The binder covers a largely helical surface of an oxidoreductase from Solimonas, where arginines and glutamines lie among a few hydrophobic side chains. It is a 68-residue minibinder that meets this surface with its second and third helices. All structures and outcomes here come from computation rather than measurement, and real binding may differ.

Target sequence: MPENPMPRQLHRPRADGRLIRLVDGQPCLAADDWELLAPGASAGSRHPILHLASWALRPRGRACGLWMEPDDDVEAAAGCLDEAALVAVRFPSFRDARGLSVAHRLRRQHGWGGELRAVGDVLCGQLRQMRRCGFDSFALAAGQVPEAALKALAARGRPHSPQRSTP

Starting binder: MRRRVSREERVRRLERRQGGRNDENIEFYRSAIETPEGYEVFQEVLVDDFLEDYPDVSREELERILGQ

Predicted starting complex, target first:
């Protein structure tokens, strides 16, 4: 059994990648003062991000984040927004885009104005789509190159109303 | 030619270092539109990015495919 350090080393998220945040719309590498806790793990960290199912057990008097799977109940998560310091949506696989509609719904239907973080299998190739749907911080999967992530988020997309409406 | 499996693994490692590849991007878009809610989000905020990524697909063709 681990003694001094982390009691649930095996439940630690595998991604130790870098954090990118949008600051005034600009992508920046950022220090990550938050710890994503596996469901059921103890909330002993300084700034824990707890799963929706563990939210009721969050430490009080401290800043806490909320994270959810894309198939978790968005309405239940919306009930936590008044007390959440940030909200994270997990991408279980780079092939699974369900988190995009969750983010959009949190922003548009529930008015979440705080930090909205993509976590899990977050690859550089999907960052633009995530940003479009309302994510403003991105915990990159292990092995992703931070410079590529910065470039992907800085790249100009085609405007919705382009000059060329006719060929 | 080197062994194809080894080359594919090196390509996958390079893509992880630089972000996803186009095949992974299309699968991500497909997943985004598999539900009615995801389809509405795609139409609202992602169509232009899709057309930029896949310029061979016209907006009319995309709407036909997504209208299913």
């Amino acid at each position: 059994m681990p003694e001094n350090p982390m009691p649930r080393q095996l439940h630690r998220p595998r991604a130790d990648g870098r954090l990118i945040r949008l600051v005034d719309g600009q992508p920046c590498l950022a220090a990550d003062d938050w710890e994503l806790l596996a469901p059921g793990a103890s909330a002993g960290s300084r700034h824990p991000i707890l799963h929706l199912a563990s939210w009721a057990l969050r430490p009080r008097g401290r800043a806490c984040g909320l994270w959810m799977e894309p198939d978790d109940d968005v309405e239940a998560a919306a009930g936590c927004l008044d007390e959440a310091a940030l909200v994270a949506v997990r991408f279980p696989s780079f092939r699974d885009a369900r988190g995009l509609s969750v983010a959009h719904r949190l922003r548009r239907q529930h008015g979440w104005g705080g930090e909205l973080r993509a976590v899990g299998d977050v690859l550089c190739g999907q960052l633009r789509q995530m940003r479009r749907c309302g994510f403003d911080s991105f915990a990159l999967a292990a092995g992703q190159v931070p410079e590529a992530a910065l470039k992907a988020l800085a790249a100009r997309g085609r405007p919705h109303s382009p000059q060329r409406s006719t060929p | 030619m080197r062994r194809r499996v080894s080359r594919e693994e090196r390509v996958r490692r390079l893509e992880r270092r630089q972000g996803g590849r186009n095949d992974e991007n299309i699968e991500f878009y497909r997943s985004a539109i598999e539900t009615p809610e995801g389809y509405e989000v795609f139409q609202e905020v992602l169509v232009d990015d899709f057309l930029e990524d896949y310029p061979d697909v016209s907006r009319e063709e995309l709407e036909r495919i997504l209208g299913q």

Residues numbered up to 68 are the binder's, and those above 90 are the target's. Each step alters the incumbent, the best design so far, and its substitutions are carried forward only if they improve on it.

Step 1. Binder Asn25, in helix 2, hydrogen-bonds to target Gln129. True or false: with Asn25Leu, predicted binding falls below the incumbent's.

Result: False; it improves, and Leu25 is kept. The leucine only grazes Gly125, Gln126 and Gln129, while Asp53 gains a hydrogen bond to Gln129. A nonpolar side chain may suit this spot while leaving Gln129 free for another partner.

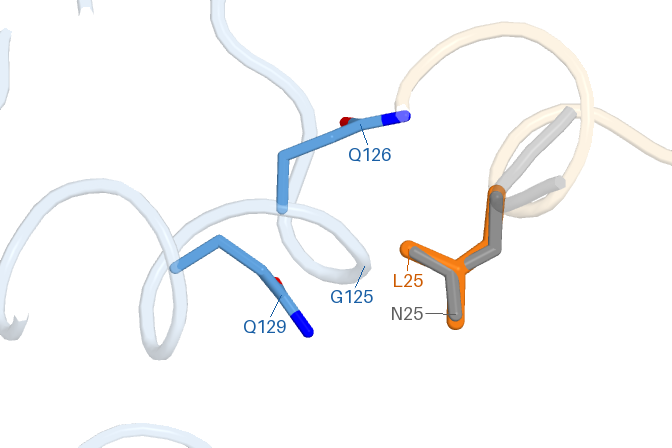
Asn25Leu beside Gly125, Gln126 and Gln129, with the old side chain gray, the new one orange and target residues blue. The close-ups each come from a single predicted structure, whose polar contacts are dashed; a bond that most other predictions lack is treated as absent in the text.

Step 2. Ser31 hydrogen-bonds to the backbone of Arg95 and Ala97 and rests against Asp96 and Ala97. Asp53, in helix 3, pairs with Arg128 and Gln129. Would Ser31Ala + Asp53Ser be expected to bind less well than the incumbent?

Result: Yes, far less well. Ala31 touches only Arg95, Ser53 hydrogen-bonds to Arg128, and the Glu44–Arg108 salt bridge disappears. Alanine lacks a hydroxyl, so lost polar anchoring is a plausible cause.

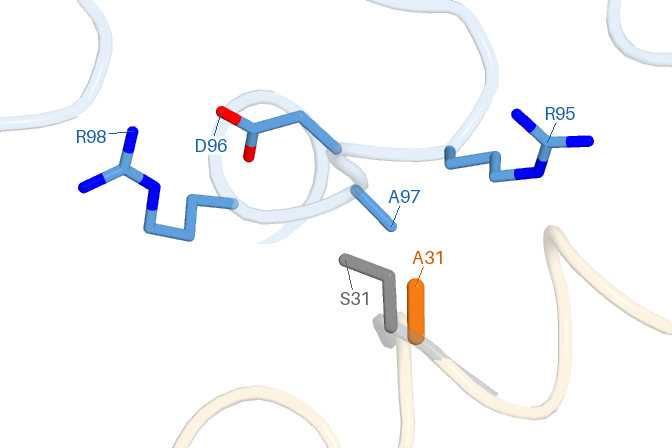
Ser31Ala with target Arg95, Asp96, Ala97 and Arg98.

Step 3. Glu24 lies against Phe94 and Leu123, Gly38 brushes Ser101, and Glu52 brushes Arg128 and Gly157. Is Glu24His + Gly38Glu + Glu52Asp predicted to bind more tightly or more loosely than the incumbent?

Result: Much more loosely. His24 hydrogen-bonds to Arg95 and Asp52 forms a salt bridge with Arg158, while Glu38 makes little contact. Ser31 slips off Ala97 and Leu46 off Arg132, so the new polar pairs may come at the expense of fit.

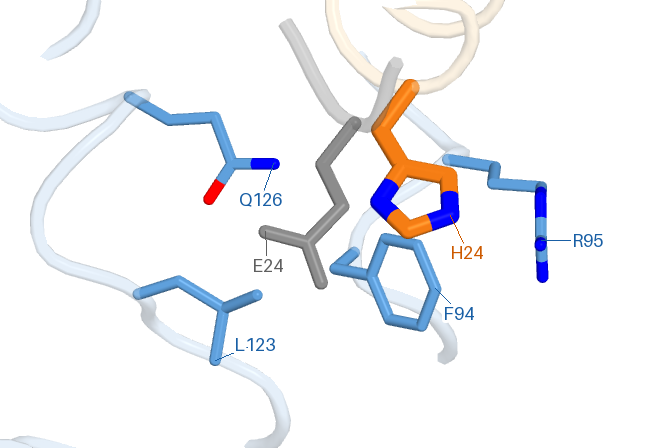
Glu24His with target Phe94, Arg95, Leu123 and Gln126.

Step 4. Besides Glu24 on Phe94 and Gly38 near Ser101, Val45 leans on Arg132. Would you expect Glu24Tyr + Gly38Leu + Val45Tyr to destabilise the complex?

Result: Yes, it is likely destabilised, and greatly. The tyrosines keep the old partners, and Leu38 reaches Ala97, Leu100 and Ser101. However, hydrogen bonds from Ser31 to Arg95 and Glu44 to His104 vanish. The added bulk may wedge the surfaces apart.

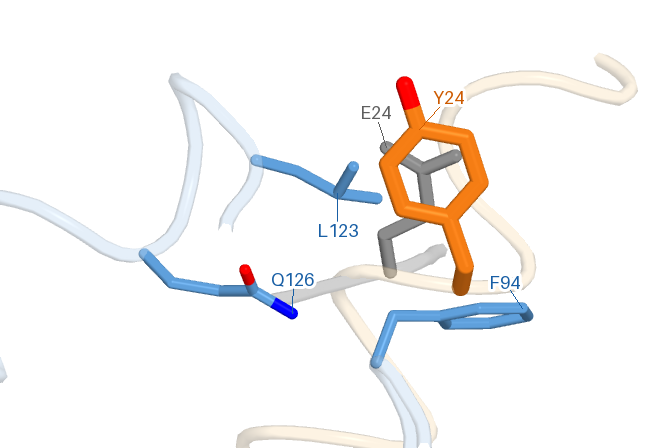
Glu24Tyr with target Phe94, Leu123 and Gln126.

Step 5. Glu27 lies along Arg95 and forms a salt bridge with it. True or false: Glu27Asp binds less well than the incumbent in the model.

Result: False; it binds about as well and is not kept. Aspartate preserves both interactions, probably because the flexible arginine can meet a shorter acid.

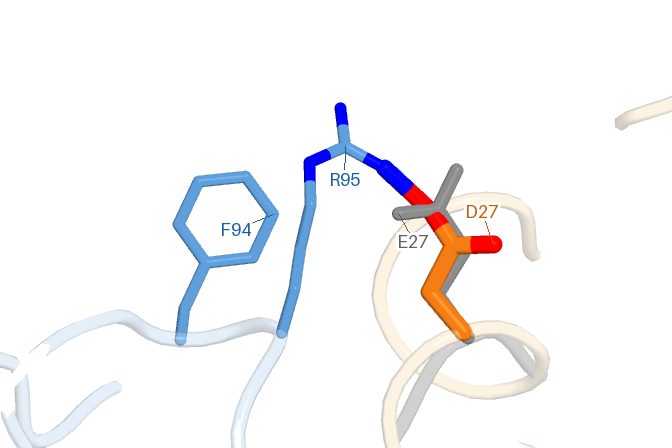
Glu27Asp with target Phe94 and Arg95.

Step 6. Glu24, early in helix 2, still contacts Phe94 and Leu123. Would Glu24Pro be predicted to bind less well than the incumbent?

Result: No, about as well, and the incumbent stays. Pro24 holds Phe94 but gives up Leu123. Proline is often tolerated near the start of a helix, and the charge here seems dispensable.

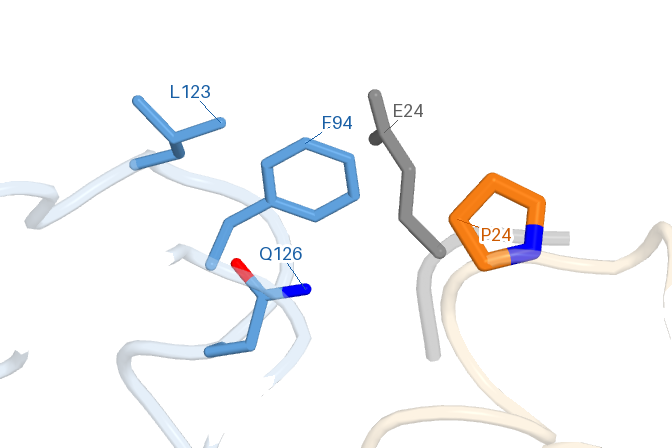
Glu24Pro with target Phe94, Leu123 and Gln126.

Step 7. Gln18, in helix 1, and Ile26 have no steady target contact, whereas Glu24 sits on Phe94 and Leu123. Is Gln18Met + Glu24Pro + Ile26Leu a tighter or a looser binder in the model?

Result: Tighter, and all three substitutions are kept. Pro24 rests on Phe94, Leu25 settles against Gln126, and Glu27 loses its salt bridge. Met18 and Leu26 stay off the target. Since Pro24 alone was neutral, they may help by shaping the binder itself.

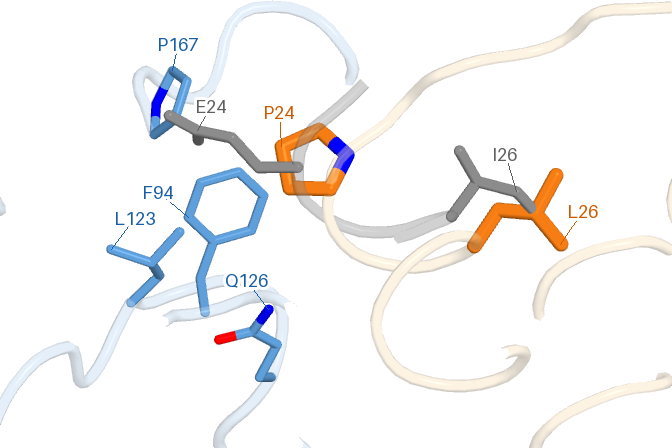
Glu24Pro and Ile26Leu with target Phe94, Leu123 and Gln126.

Step 8. Asp49 forms a salt bridge with Arg132, and Glu52 skims Arg128 and Arg158. Would you expect Asp49Lys + Glu52Asp to destabilise the complex?

Result: Yes, it is likely less stable. Lys49 lies against Arg128 and Arg132, Asp52 just reaches Gln163, and the Asp53–Arg128 salt bridge breaks. Repulsion between lysine and the arginines is a reasonable explanation.

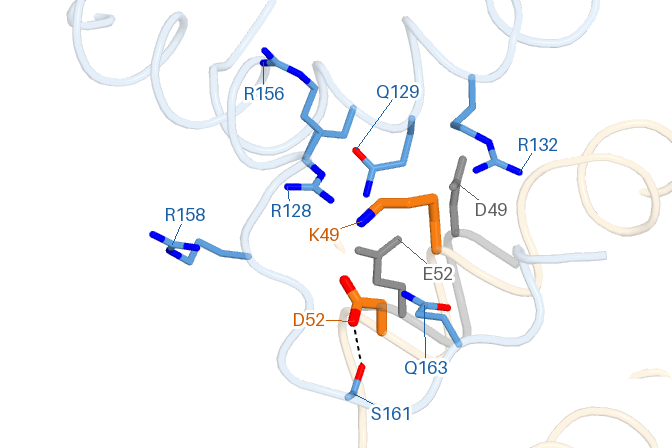
Asp49Lys and Glu52Asp with target Arg128, Arg132, Arg158 and Gln163.

Step 9. Pro24 contacts Phe94, Ser31 bonds to the backbone of Arg95 and Ala97, and Glu37 grazes Ser101. True or false: Pro24Ala + Ser31Val + Glu37Asp has weaker predicted binding than the incumbent.

Result: True, far weaker. The variant cannot be placed reliably on the target, so its contacts are unknown. Valine cannot replace serine's hydrogen bonds and is a poor helix former, but the other substitutions may contribute.

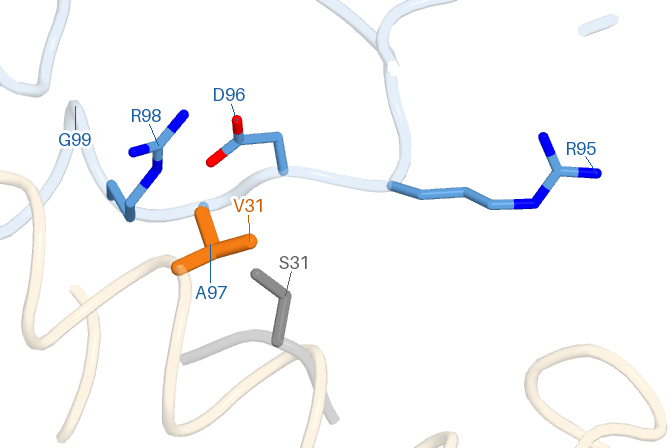
Ser31Val, laid onto the earlier design's pose, with target Arg95, Asp96 and Ala97.

Step 10. Phe28 nestles among Phe91, Asp96, Ala97, Leu100, Gln126 and Met130. Glu44 pairs with His104 and Arg108, and Val45 touches Arg132. Would Phe28Leu + Glu44Pro + Val45Glu be expected to bind less well?

Result: Yes, far less well, with no trustworthy arrangement of the complex. Proline at 44 removes the acid and could disrupt helix 3, though its effect is not isolated.

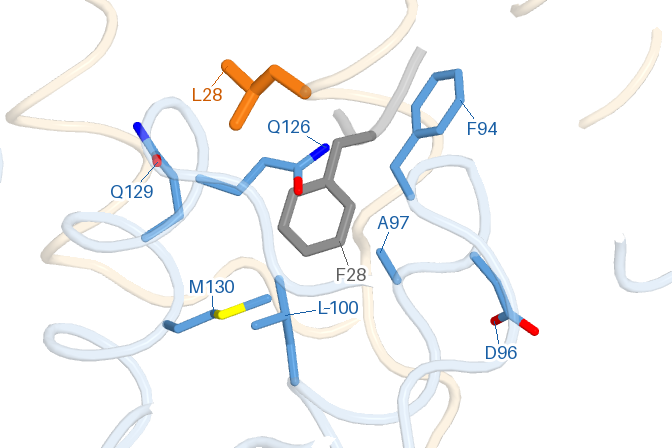
Phe28Leu, laid onto the earlier design's pose, with target Ala97, Leu100, Gln126 and Met130.

Step 11. Phe28 fills its pocket by Leu100, Gly38 is close to Ser101, and Asp49 pairs with Arg132. Is Phe28Leu + Gly38Ser + Asp49Val predicted to be tighter or looser than the incumbent?

Result: Neither; it roughly matches and is set aside. Leu28 retains Ala97, Leu100 and Gln126, Ser38 hydrogen-bonds to the Ala97 backbone, and Val49 lies on Gln129 and Arg132. Gains may offset losses, and Leu28 seems unlikely to explain step 10 alone.

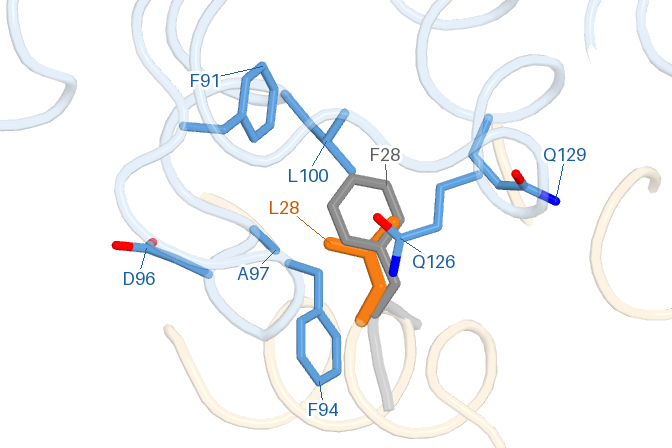
Phe28Leu with target Phe91, Ala97, Leu100 and Gln126.

Step 12. Pro24 sits on Phe94, and Leu25 on Gln126 and Gln129. Would you expect Pro24Ile + Leu25His to destabilise the complex?

Result: Yes, it likely loses stability. Ile24 still meets Phe94, but His25 moves to Gly125 and Asp53 loses its hydrogen bond to Gln129. That bond arrived with Leu25, which suggests leucine fits better beside the glutamines.

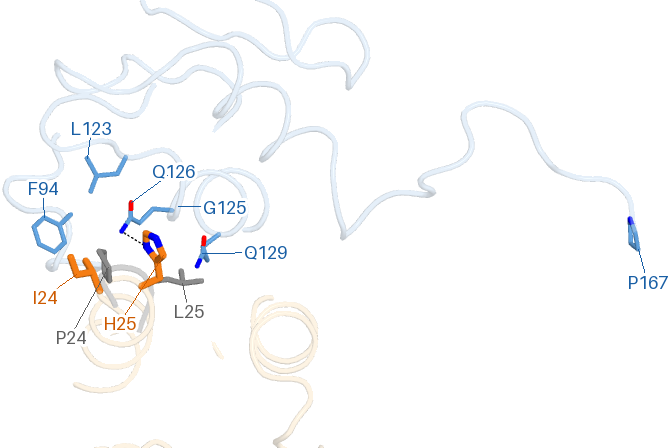
Pro24Ile and Leu25His with target Phe94, Gly125, Gln126 and Gln129.

Step 13. Arg3 and Gln68, in the binder's terminal loops, make no lasting target contact. True or false: Arg3Ser + Gln68Met lowers predicted affinity.

Result: False; it is about the same, and the incumbent stands. Both new residues remain clear of the target, which probably explains the indifference.

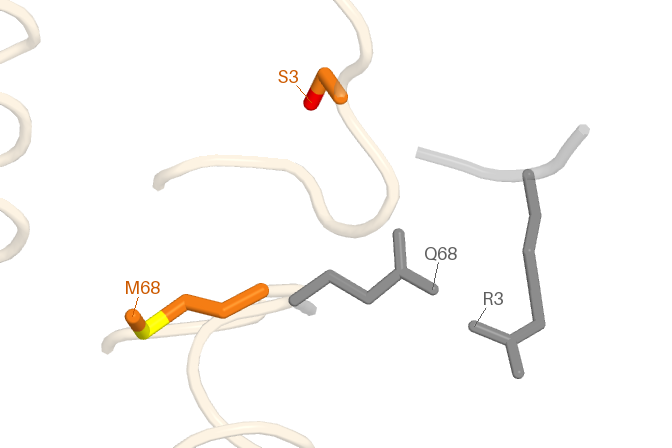
Arg3Ser and Gln68Met, with the old binder laid onto the new pose and no target residue near enough to draw.

Step 14. Arg7, in helix 1, and Glu34, in helix 2, also lack steady target contacts. Would Arg7Asn + Glu34Ser be predicted to bind less well?

Result: No, it would bind better, and both substitutions are kept. Neither new residue engages the target, so the contacts do not explain the gain.

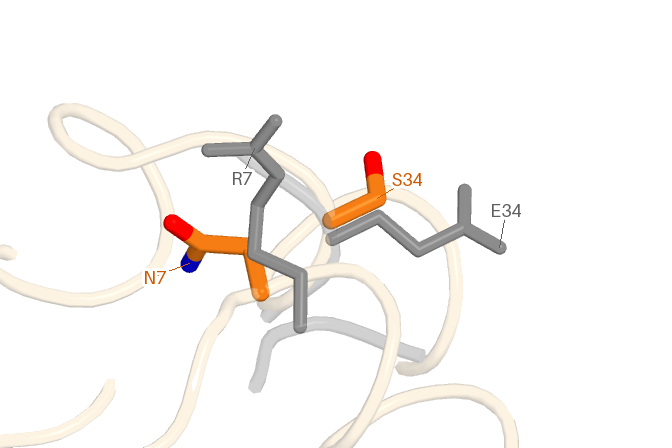
Arg7Asn and Glu34Ser, with no target residue near enough to draw.

Step 15. Asp53 forms a salt bridge with Arg128 and a hydrogen bond with Gln129. Is Asp53Ser a tighter or a looser binder in the model?

Result: Neither, so Asp53 stays. Ser53 only brushes Gln129, yet little seems lost, perhaps because Asp49 can also pair with Arg128. This points to Ser31Ala as the likelier cause in step 2, although the incumbent has since changed.

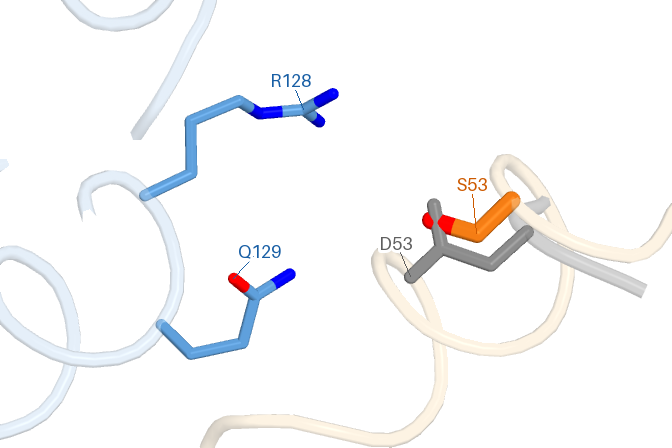
Asp53Ser with target Arg128 and Gln129.

Step 16. Ser31 grips the backbone of Arg95 and Ala97, while Asp48 has no steady partner on the target. Would you expect Ser31Tyr + Asp48Gln to destabilise the complex?

Result: No, stability likely stays about the same, and the pair is not adopted. Tyr31 spreads across Arg95 through Arg98 and hydrogen-bonds to Arg98, while Gln48 stays clear. These contacts may replace serine's in a way alanine and valine cannot.

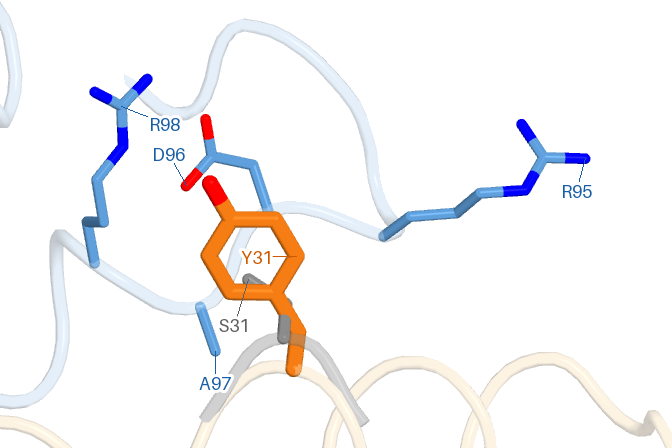
Ser31Tyr with target Arg95, Asp96, Ala97 and Arg98.

Step 17. Val41, in helix 3, presses on Ser101 and His104. True or false: Val41Asn is expected to bind less well than the incumbent.

Result: False; it binds about as well, and Val41 remains. Asn41 keeps both contacts, and Glu37 gains a salt bridge with Arg105. This fairly polar patch seems to accept either side chain.

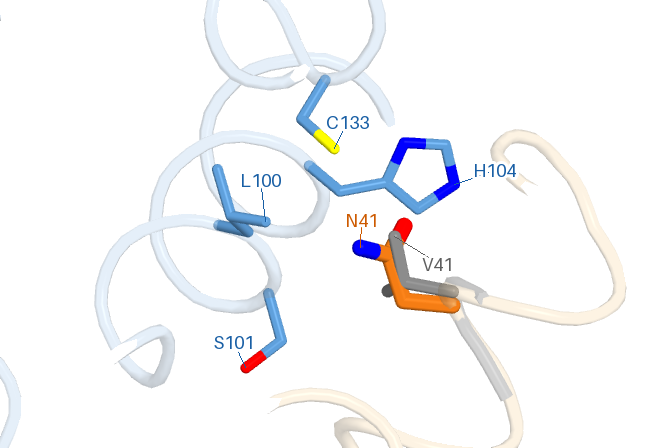
Val41Asn with target Leu100, Ser101 and His104.

Step 18. Val41 contacts Ser101 and His104, and Glu52 now has no steady target contact. Would Val41Pro + Glu52Phe be predicted to bind less well?

Result: Yes, less well. Pro41 keeps only His104, while Phe52 lies against Arg128 and Arg158. Proline may distort helix 3, though losing an acid near arginines could also matter.

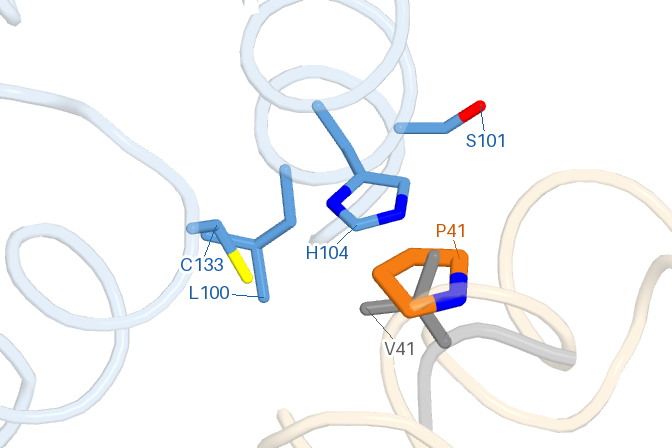
Val41Pro with target Leu100, Ser101 and His104.

Step 19. Phe28 occupies its pocket by Leu100, Ser31 bonds to the backbone of Arg95 and Ala97, and Asp49 pairs with Arg128 and Arg132. Is Phe28Met + Ser31Gly + Asp49Tyr predicted to be tighter or looser?

Result: Far looser, and the binder shifts position. Met28 touches only Gln126 and Gln129, Gly31 scarcely reaches Arg95, and Tyr49 lies on Arg132 with no salt bridge. Leu46 leaves Arg132 and Cys133. Several anchors probably weaken together.

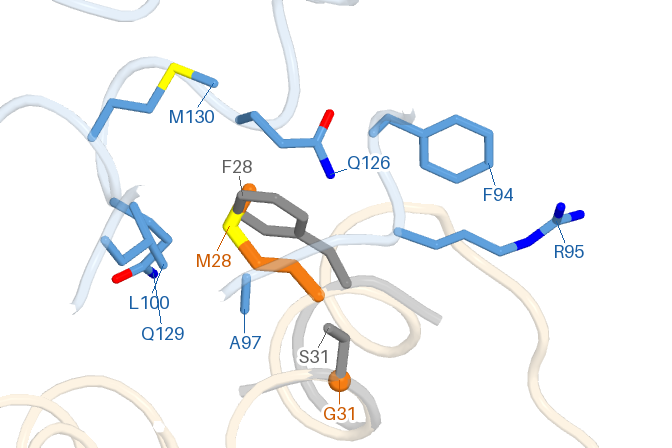
Phe28Met and Ser31Gly with target Arg95, Ala97, Leu100 and Gln126.

The best design is the one from step 14, carrying Arg7Asn + Gln18Met + Glu24Pro + Asn25Leu + Ile26Leu + Glu34Ser. Its interface is modelled with confidence, and it is predicted to bind far better than the start.

Final binder: MRRRVSNEERVRRLERRMGGRNDPLLEFYRSAISTPEGYEVFQEVLVDDFLEDYPDVSREELERILGQ

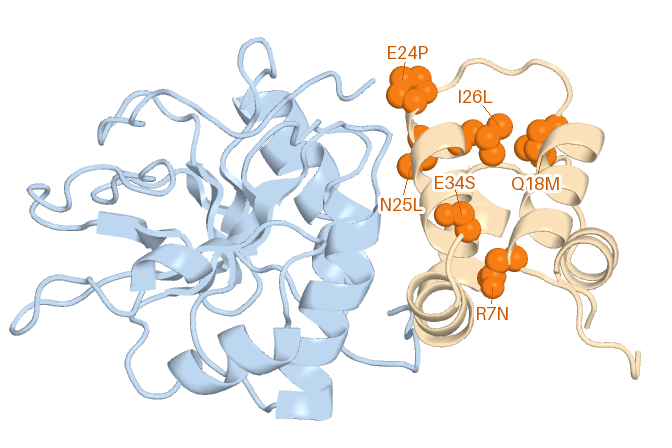
The final complex, with the target pale blue, the binder pale orange and side chains that differ from the start as orange spheres.

On helix 2, the predictions favor a hydrophobic side chain at 28 in the pocket lined by Phe91, Leu100 and Met130, and leucine at 25 against Gln126 and Gln129, the only gain traced to a single substitution. Position 31 appears to need a hydrogen-bonding side chain, serine or tyrosine. Pro24 covers Phe94, an acid at 27 meets Arg95, and Tyr29 hydrogen-bonds to Gln129.

On helix 3, they favor compact residues at 41 and 45, Leu46 against Arg132 and Cys133, and acids facing the target's arginines. Glu44 pairs with His104 and Arg108, and Asp49 and Asp53 face Arg128 and Arg132, although each aspartate could be replaced in some variant without predicted loss.

Judging from combined substitutions, the predictions disfavor alanine, valine or glycine at 31, large side chains at 38, positive charge at 49, and proline at 41 or 44. They also favor exploring positions off the interface, since some gains came with substitutions that make no steady contact with the target.